# Editing a nanobody against a bacterial HEPN domain-containing protein

Target, a bacterial HEPN domain-containing protein: MPAFHEHIAKAQSIERALMNLDDQNADLWDWIAVVAFYAALHWVDAFLATLGRHPLNHRSRGQLVAILPIYGDYVELYVLSRQARYDAGHLERDEAMRARDFLLPQIRQWVQRQISGVP

Starting nanobody, numbered sequentially along the chain: DVQLVESGGGLVQPGGSLRLSCAASGDGFIPYKMGWYRQAPGKQRELVATISSSGFENYADSVKGRFTISRDNAKNTVYLQMNSLRPEDTAVYYCNAAAVNGDMDYREYWGQGTLVTVSS

Co-folded model of the target and the binder:
């Protein structure tokens, strides 16, 4: 399953980049949430690849995720990542930390439990 | 679409309390994050507080310990309990919702605002 392993590698690469973003720098809080979302997206796509599914956009991925127990966490993380693109508002630090330190790990851990036997 | 209906503004003395309410109505879009912003005359709009559908709360430093945000997910209603009010809290308070539908369309909605005046 090349797509499965590619998504895992991408998710892990994004998580490494995420850990290098300085969380004391207010200019980076929006980007922390955006990067956290895309790490979670690749974890989700790794799981979907084990089911033969390869969504190419947020709509089709969201429809597939909507039946999963991680849907609430996924949509909350998605909303945080989108807020940086609307109005001149910025995320607060605690929101960025929730994205990185709670929502992303919840999604990753759920996916890891689902794929724990896939060669 | 979502419509936001705000209530609870008014005139209050310093040290007093007010409770703002904002009900979201509409279909297709779920407000995964709701909150309050305020704008005083001659100033930029600023964050007051937000709350996610899972109950995660966030506050501006200027209101921590005095204001409490809460929500009722069954009613899609957010509340702002404002205690120990100061003249500096005088502003128009705007309800905000960040909402998503089943197609992952993202939209932000704003209420028309409710005036809070803190004055002797």
């Amino acid at each position: 399953m090349p797509a499965f392993h590619e998504h895992i590698a991408k998710a892990q690469s994004i998580e490494r980049a995420l850990m290098n973003l300085d969380d004391q720098n207010a200019d980076l809080w929006d980007w922390i949430a955006v990067v956290a979302f895309y790490a979670a997206l690749h974890w989700v796509d790794a799981f979907l690849a084990t089911l033969g599914r390869h969504p190419l956009n947020h709509r089709s991925r969201g429809q597939l995720v909507a039946i999963l127990p991680i849907y609430g966490d996924y949509v909350e993380l998605y909303v945080l990542s989108r807020q940086a693109r609307y109005d001149a508002g910025h995320l607060e630090r605690d929101e960025a930390m929730r994205a990185r330190d709670f929502l992303l790990p919840q999604i990753r851990q759920w996916v890891q439990r689902q794929i724990s036997g896939v060669p | 679409d979502v419509q936001l209906v705000e209530s609870g503004g008014g005139l209050v003395q310093p040290g007093g309390s007010l409770r703002l309410s904002c009900a979201a109505s509409g279909d297709g879009f779920i407000p995964y994050k709701m909150g309050w912003y305020r704008q005083a005359p001659g100033k930029q709009r600023e964050l007051v507080a937000t709350i996610s559908s899972s109950g995660f709360e966030n506050y501006a430093d200027s209101v921590k310990g005095r204001f409490t945000i809460s929500r009722d997910n069954a009613k899609n209603t957010v509340y702002l309990q404002m205690n120990s009010l100061r003249p500096e809290d005088t502003a128009v308070y705007y309800c905000n919702a960040a909402a998503v539908n089943g197609d992952m369309d993202y939209r932000e909605y704003w209420g028309q605002g409710t005036l809070v005046t803190v004055s002797s």

All structures and binding effects here were computed, and none was measured.

## Step 1: Y32->W, M104->V, Y106->E

In the binder, Y32 in CDR1 rested on target V75. In CDR3, M104 nestled among target H58, R59, G62, Y74, V75 and Y78, while Y106 lay against target V79, R82 and Y86. Together, the edits made predicted binding far weaker. No reliable pose emerged, though shortening the methionine and charging an aromatic site could both have spoiled packing. The starting sequence remained the working design.

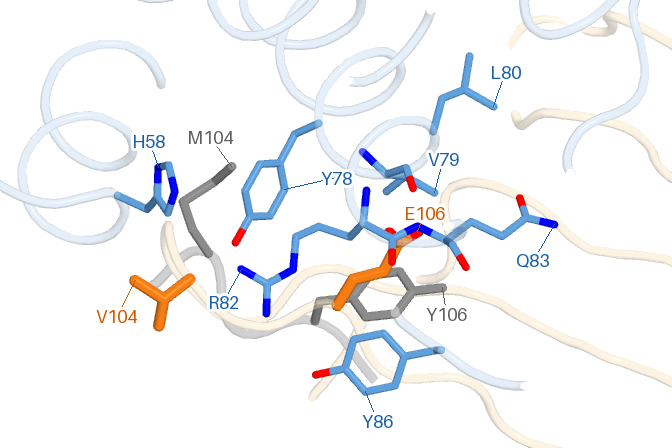
M104->V and Y106->E overlaid on the earlier pose, with old side chains gray, new ones orange, and target residues, including Y78, R82 and Y86, blue. These views use one predicted model apiece and draw its polar contacts as dashes; a bond that most other predictions lack is treated as absent in the text.

## Step 2: T50->N, F56->Y, Y106->T

In CDR2, T50 grazed target E95, and F56 covered target D94, E95 and R98. With both replaced along with Y106, binding was likely to be much poorer. The binder could not be placed with confidence, so the loss of its ring at 106 was only one suspect.

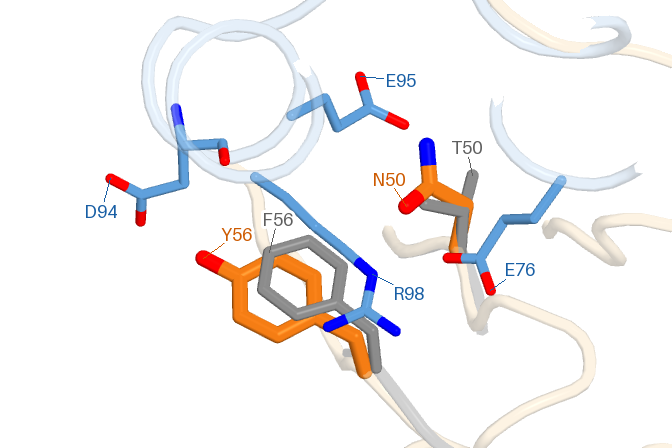
F56->Y and T50->N overlaid on the earlier pose, near target D94, E95 and R98.

## Step 3: Y32->E, F56->T, N58->D

Binder Y32 touched target V75, while F56 and N58 shared the target patch from E92 to R98. Honestly, this mutant looked like a big setback in the predictions. Binder T56 retained only target R98, D58 sat near acidic target D94 and E95, and binder S52 and S54 lost their hydrogen bonds. Charge repulsion and reduced packing probably both contributed.

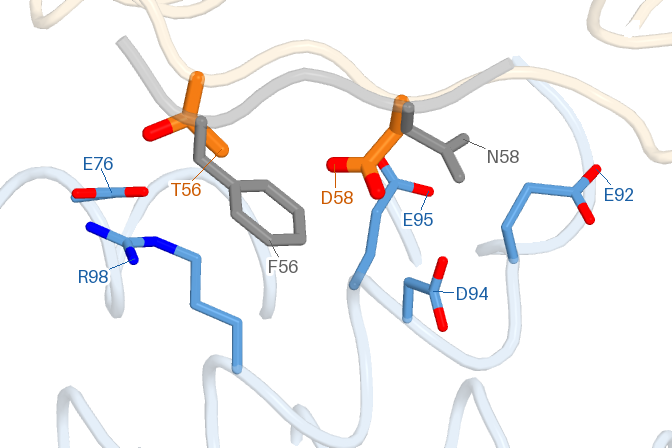
N58->D and F56->T beside target E92, D94, E95 and R98.

## Step 4: F29->S

Binder F29, in CDR1, had no consistent contact with the target. Following F29->S, the complex showed impaired binding in the model. Serine made no steady contact either, but the pose shifted, and binder K33 lost its hydrogen bond to target Q83 and salt bridge to E95. The phenylalanine may have supported the loop's shape.

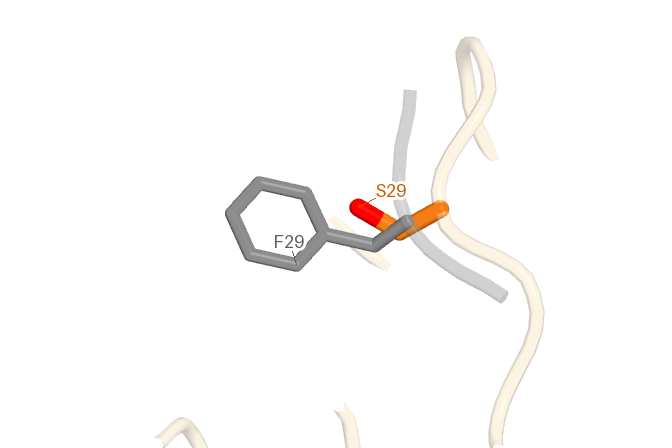
F29->S with the old binder overlaid on the new pose and no target residue close enough to draw.

## Step 5: N58->S

Binder N58, in CDR2, leaned against target E92 and E95. N58->S made predicted binding stronger. Serine stayed against target E95 and added a hydrogen bond to D94, suggesting that a small, neutral hydroxyl suited this acidic patch. This became the working design.

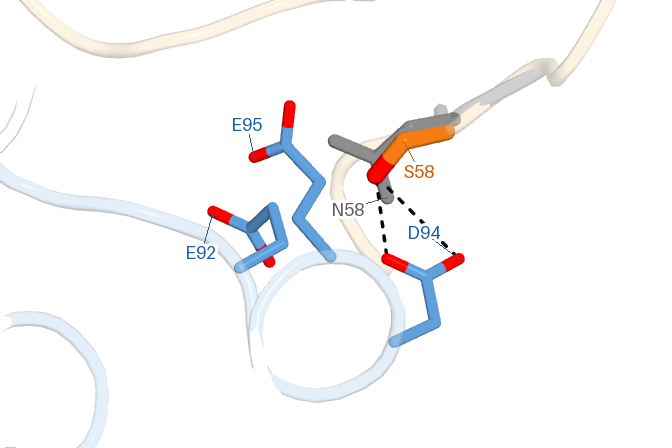
N58->S beside target E92, D94 and E95.

## Step 6: F56->Q

The ring of binder F56 lay across target D94, E95 and R98. With glutamine there, binding was expected to be far poorer. Q56 hydrogen-bonded to target R98 and touched target F102, but the binder moved and its K33 lost hold of target Q83 and E95. A new polar contact apparently could not replace the ring's broad packing surface.

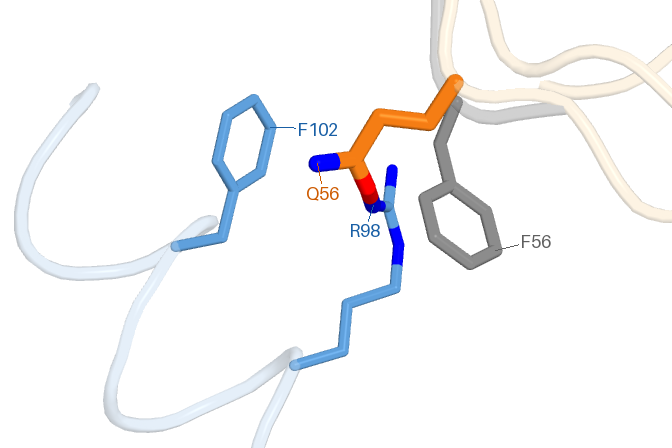
F56->Q near target R98 and F102, with the old binder overlaid on the new pose.

## Step 7: F56->L, S58->A, D103->E

Binder F56 and S58 both engaged target D94 and E95, and D103 in CDR3 touched target R59. This mutant looked much worse in the predictions. E103 formed a salt bridge with target R59, but neither L56 nor A58 held on to target D94. The CDR2 losses may have outweighed the new charge pair.

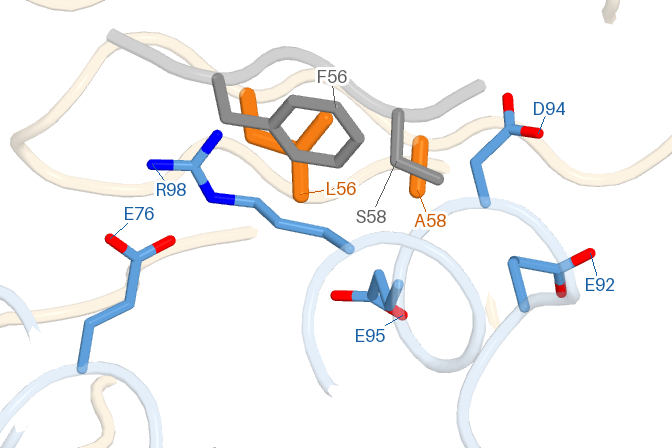
F56->L and S58->A near target E92, D94, E95 and R98.

## Step 8: S52->E, A98->D, Y106->D

Binder S52 brushed target E76, A98 skimmed target V79 and Q83, and Y106 covered target V79, R82, Q83 and Y86. Following these edits, modelled binding was severely impaired. There was no dependable pose to inspect, but an acid beside target E76 and others near hydrophobic V79 were plausible liabilities.

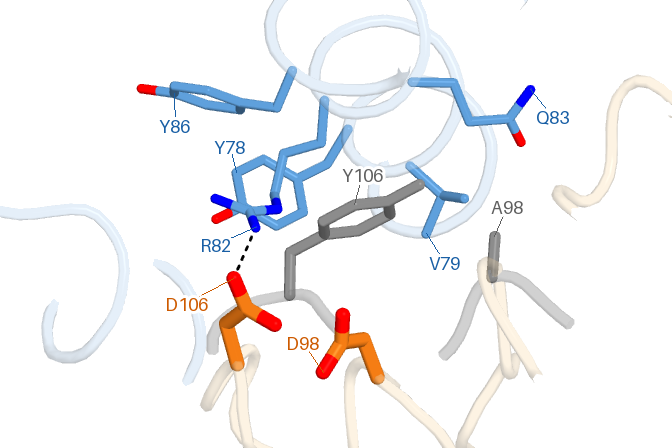
Y106->D and A98->D near target V79, R82, Q83 and Y86.

## Step 9: G102->I

Binder G102, in CDR3, only just reached target Q63. G102->I made predicted binding much weaker. Isoleucine merely grazed target R59 and Q63, while binder M104 lost target V75, and K33 and Y106 stopped packing against target Q83. The loop may have needed glycine's backbone freedom to seat its neighbours.

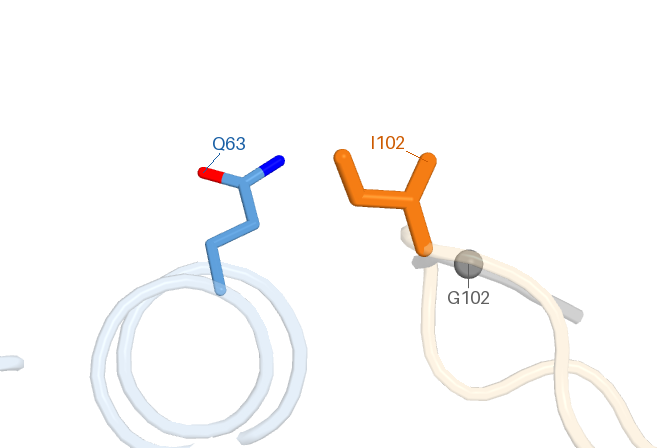
G102->I beside target Q63.

## Step 10: A98->Q, V100->W, E108->L

In CDR3, A98 sat near target V79 and Q83, V100 rested on target V75 and Y78, and E108 hydrogen-bonded to target Q83 close to acidic D87. With all three changed, binding was likely to be far poorer. No trustworthy pose resulted. Crowding from the larger residues at 98 and 100 was one possible cause.

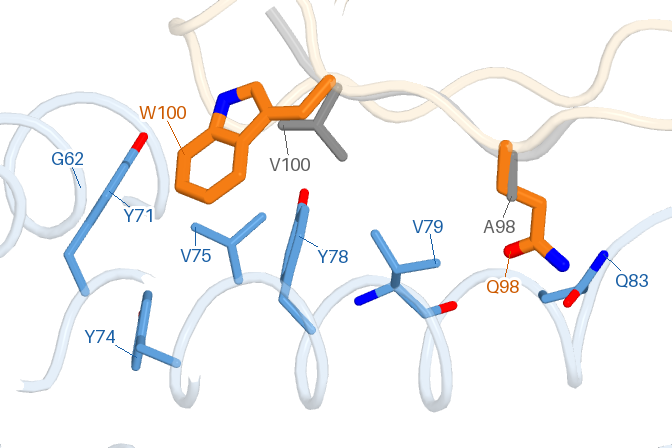
V100->W and A98->Q overlaid on the earlier pose, near target V75, Y78, V79 and Q83.

## Step 11: S52->A

Binder S52 made only light contact with target E76 in the working design. Honestly, the S52->A mutant looked like a wash for predicted binding. Alanine settled against the same glutamate, so the hydroxyl seemed dispensable here. The working design kept serine.

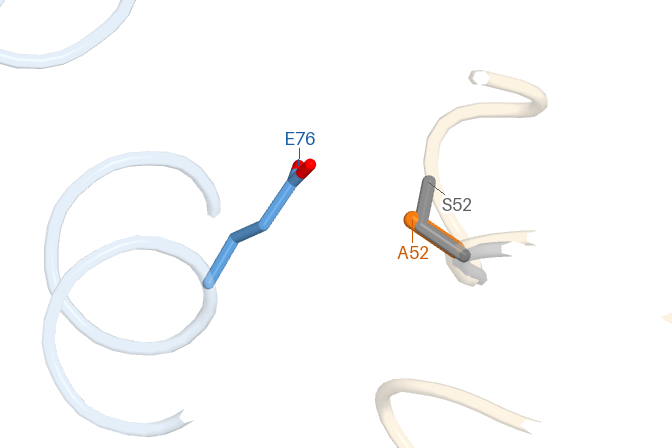
S52->A beside target E76.

## Step 12: Y106->R

Binder Y106 spanned target V79, R82, Q83 and Y86. Following Y106->R, the complex showed greatly impaired computed binding. Arginine found no stable contact, the pose moved, and binder K33 lost its polar partners. Trading a well-seated ring for a positive charge beside target R82 probably cost packing and added repulsion.

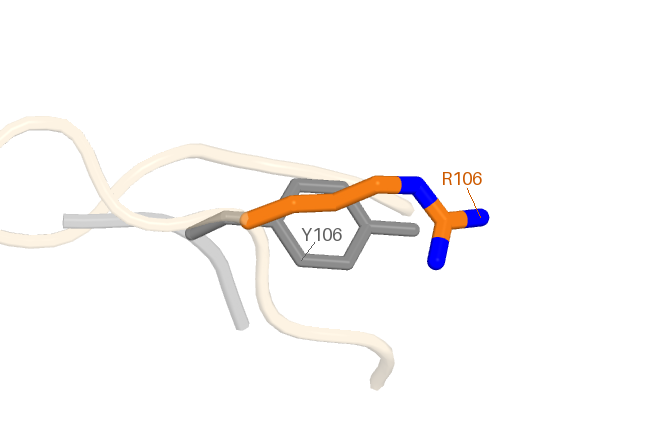
Y106->R with the old binder overlaid on the new pose and no target residue within drawing range.

## Step 13: K33->Y, F56->Y, Y106->G

Binder K33 linked target Q83 and E95, while F56 and Y106 supplied aromatic packing around those same residues. Replacing them made predicted binding far weaker. The pose was too uncertain to assign blame, although the edits removed both a salt-bridging charge and the entire side chain at 106.

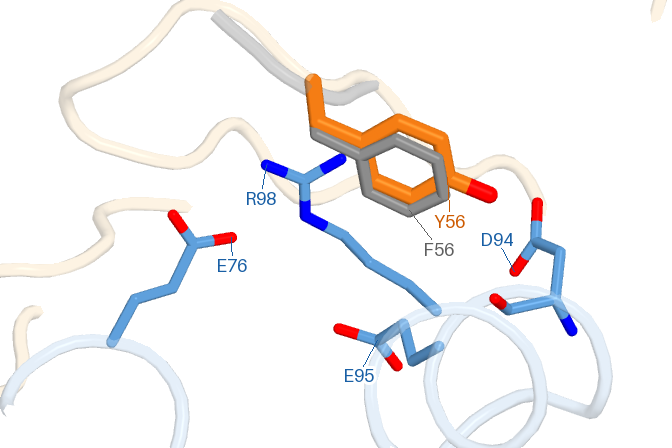
F56->Y overlaid on the earlier pose, near target D94, E95 and R98.

## Step 14: S54->V, F56->Q, Y106->Q

Binder S54 hydrogen-bonded to target E76 and R98, with F56 also on R98 and Y106 over by target Y86. With these edits, binding was expected to be much poorer. No convincing pose appeared. F56->Q had already hurt alone, and losing the serine hydroxyl and tyrosine ring may have compounded that.

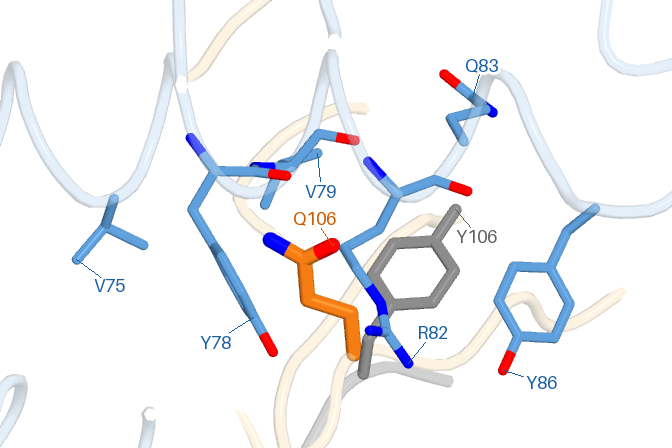
Y106->Q overlaid on the earlier pose, near target V79, R82, Q83 and Y86.

## Step 15: Y59->R

Binder Y59, in CDR2, lightly brushed target E92 and D94. The Y59->R mutant looked about even in the predictions. Arginine only grazed target E92 and formed no salt bridge, so the position seemed too peripheral to exploit the nearby acids. The edit was not kept.

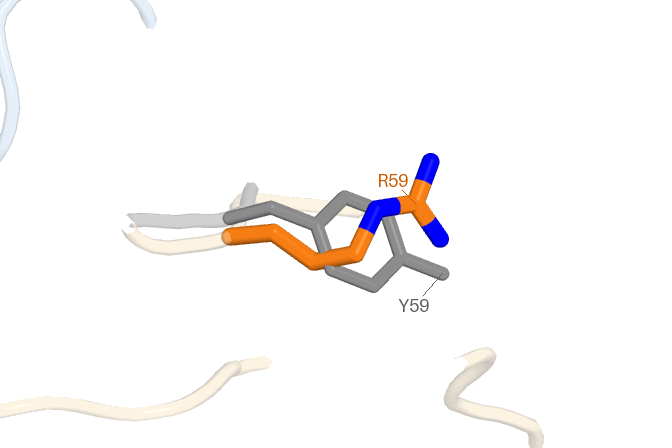
Y59->R, with no target residue near enough to draw.

## Step 16: K33->L

Binder K33, in CDR1, hydrogen-bonded to target Q83 and formed a salt bridge with E95. Following K33->L, modelled binding fell sharply. Leucine found no lasting contact, binder F56 slipped off target E95, and S58 lost its bond to target D94. The edit apparently gave up polar anchoring without replacing it.

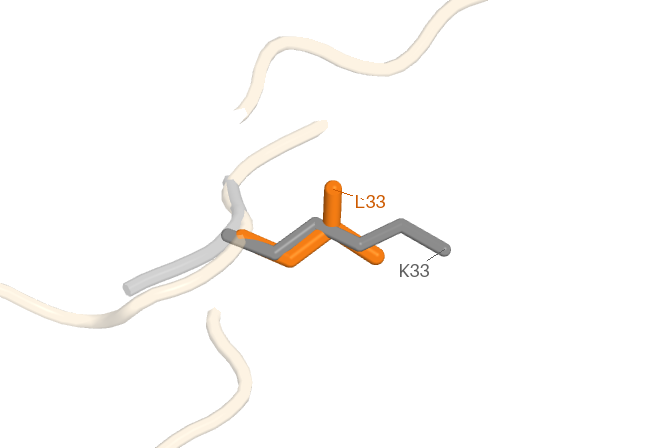
K33->L with the old binder overlaid on the new pose and no target residue close enough to show.

## Step 17: M104->R

Binder M104 filled the site lined by target H58, R59, G62, Y74, V75 and Y78, with a backbone hydrogen bond to Y78. M104->R made predicted binding far weaker. Arginine retained only target G62. A partly hydrophobic site bordered by target R59 was probably a poor home for a positive charge.

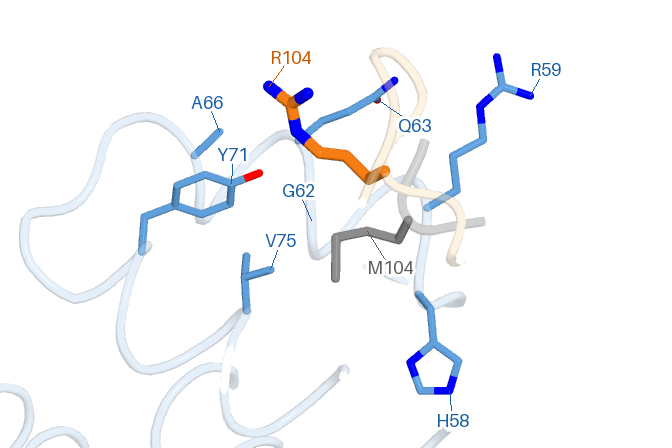
M104->R near target H58, R59, G62 and V75.

## Step 18: F29->S, K33->L, G102->V

Binder F29 had no steady target partner, K33 held target Q83 and E95, and G102 skimmed target Q63. With all three replaced, binding was likely to be far poorer. L33 reached target V79, but binder F56, S58 and M104 lost contacts with target E95, D94 and V75, respectively. The first two edits had each hurt alone, so valine's share was unclear.

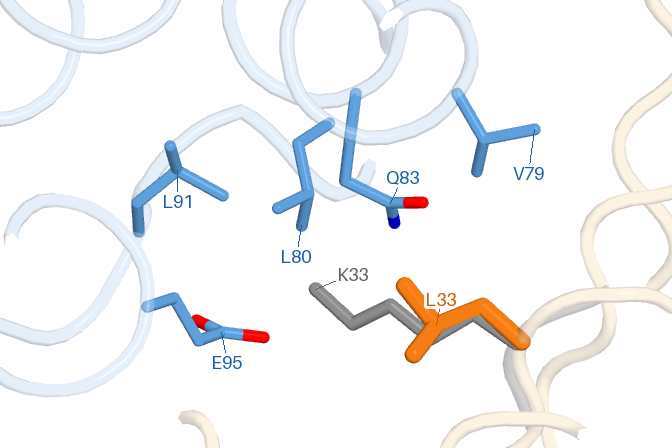
K33->L near target V79, L80, Q83 and E95.

## Step 19: Y32->W, K33->I, S53->R

Binder Y32 rested on target V75, K33 bridged target Q83 and E95, and S53 in CDR2 had no regular contact. Honestly, this mutant looked like an improvement in the predictions, and it became the working design. W32 spread over target V75, E76 and V79, I33 met target V79 and L80, and R53 still had no steady partner.

Broader hydrophobic contact along the helix may have outweighed the loss of lysine's polar bonds, the S58 hydrogen bond and some CDR3 packing. None of these edits was tried alone, so the credit belonged to the combination.

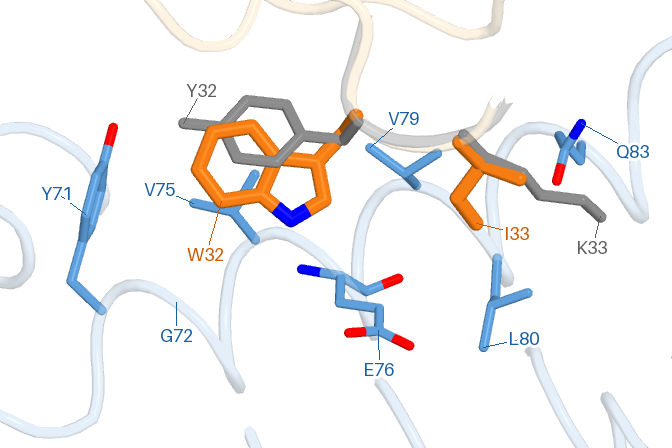
K33->I and Y32->W near target V75, E76, V79 and L80.

## What this target wanted from a binder

The best design carried Y32->W, K33->I, S53->R and N58->S. It had a confidently modelled interface and was predicted to bind far better than the start.

Final sequence: DVQLVESGGGLVQPGGSLRLSCAASGDGFIPWIMGWYRQAPGKQRELVATISRSGFESYADSVKGRFTISRDNAKNTVYLQMNSLRPEDTAVYYCNAAAVNGDMDYREYWGQGTLVTVSS

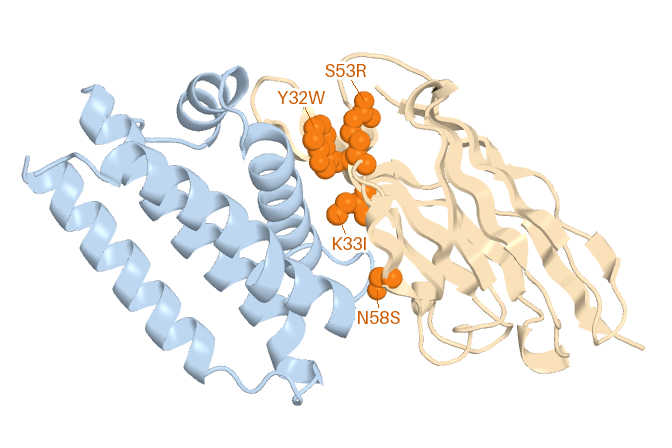
The final complex, with the target pale blue, the binder pale orange and side chains changed from the start as orange spheres.

The predictions favored hydrophobic and aromatic cover for the target's helices: binder M104 beside target Y74 and Y78, Y106 against target R82 and Y86, and F56 across target D94, E95 and R98. Binder position 33 worked as lysine paired with target E95, or as isoleucine on target V79 and L80 when accompanied by W32 and R53. Leucine there fared badly.

Around those anchors, the favored designs used small polar residues: S54 bonding to target E76 and R98, S58 beside target E95, and D103 by target R59. Binder positions 52 and 59 tolerated alanine and arginine, respectively, without gain.

The predictions argued against arginine at binder 104 or 106, giving up the ring at 56 and, on evidence from combined edits only, adding acids opposite the target's acidic residues. They also favored keeping binder F29 and G102, which hardly met the target but may have shaped the loops that did.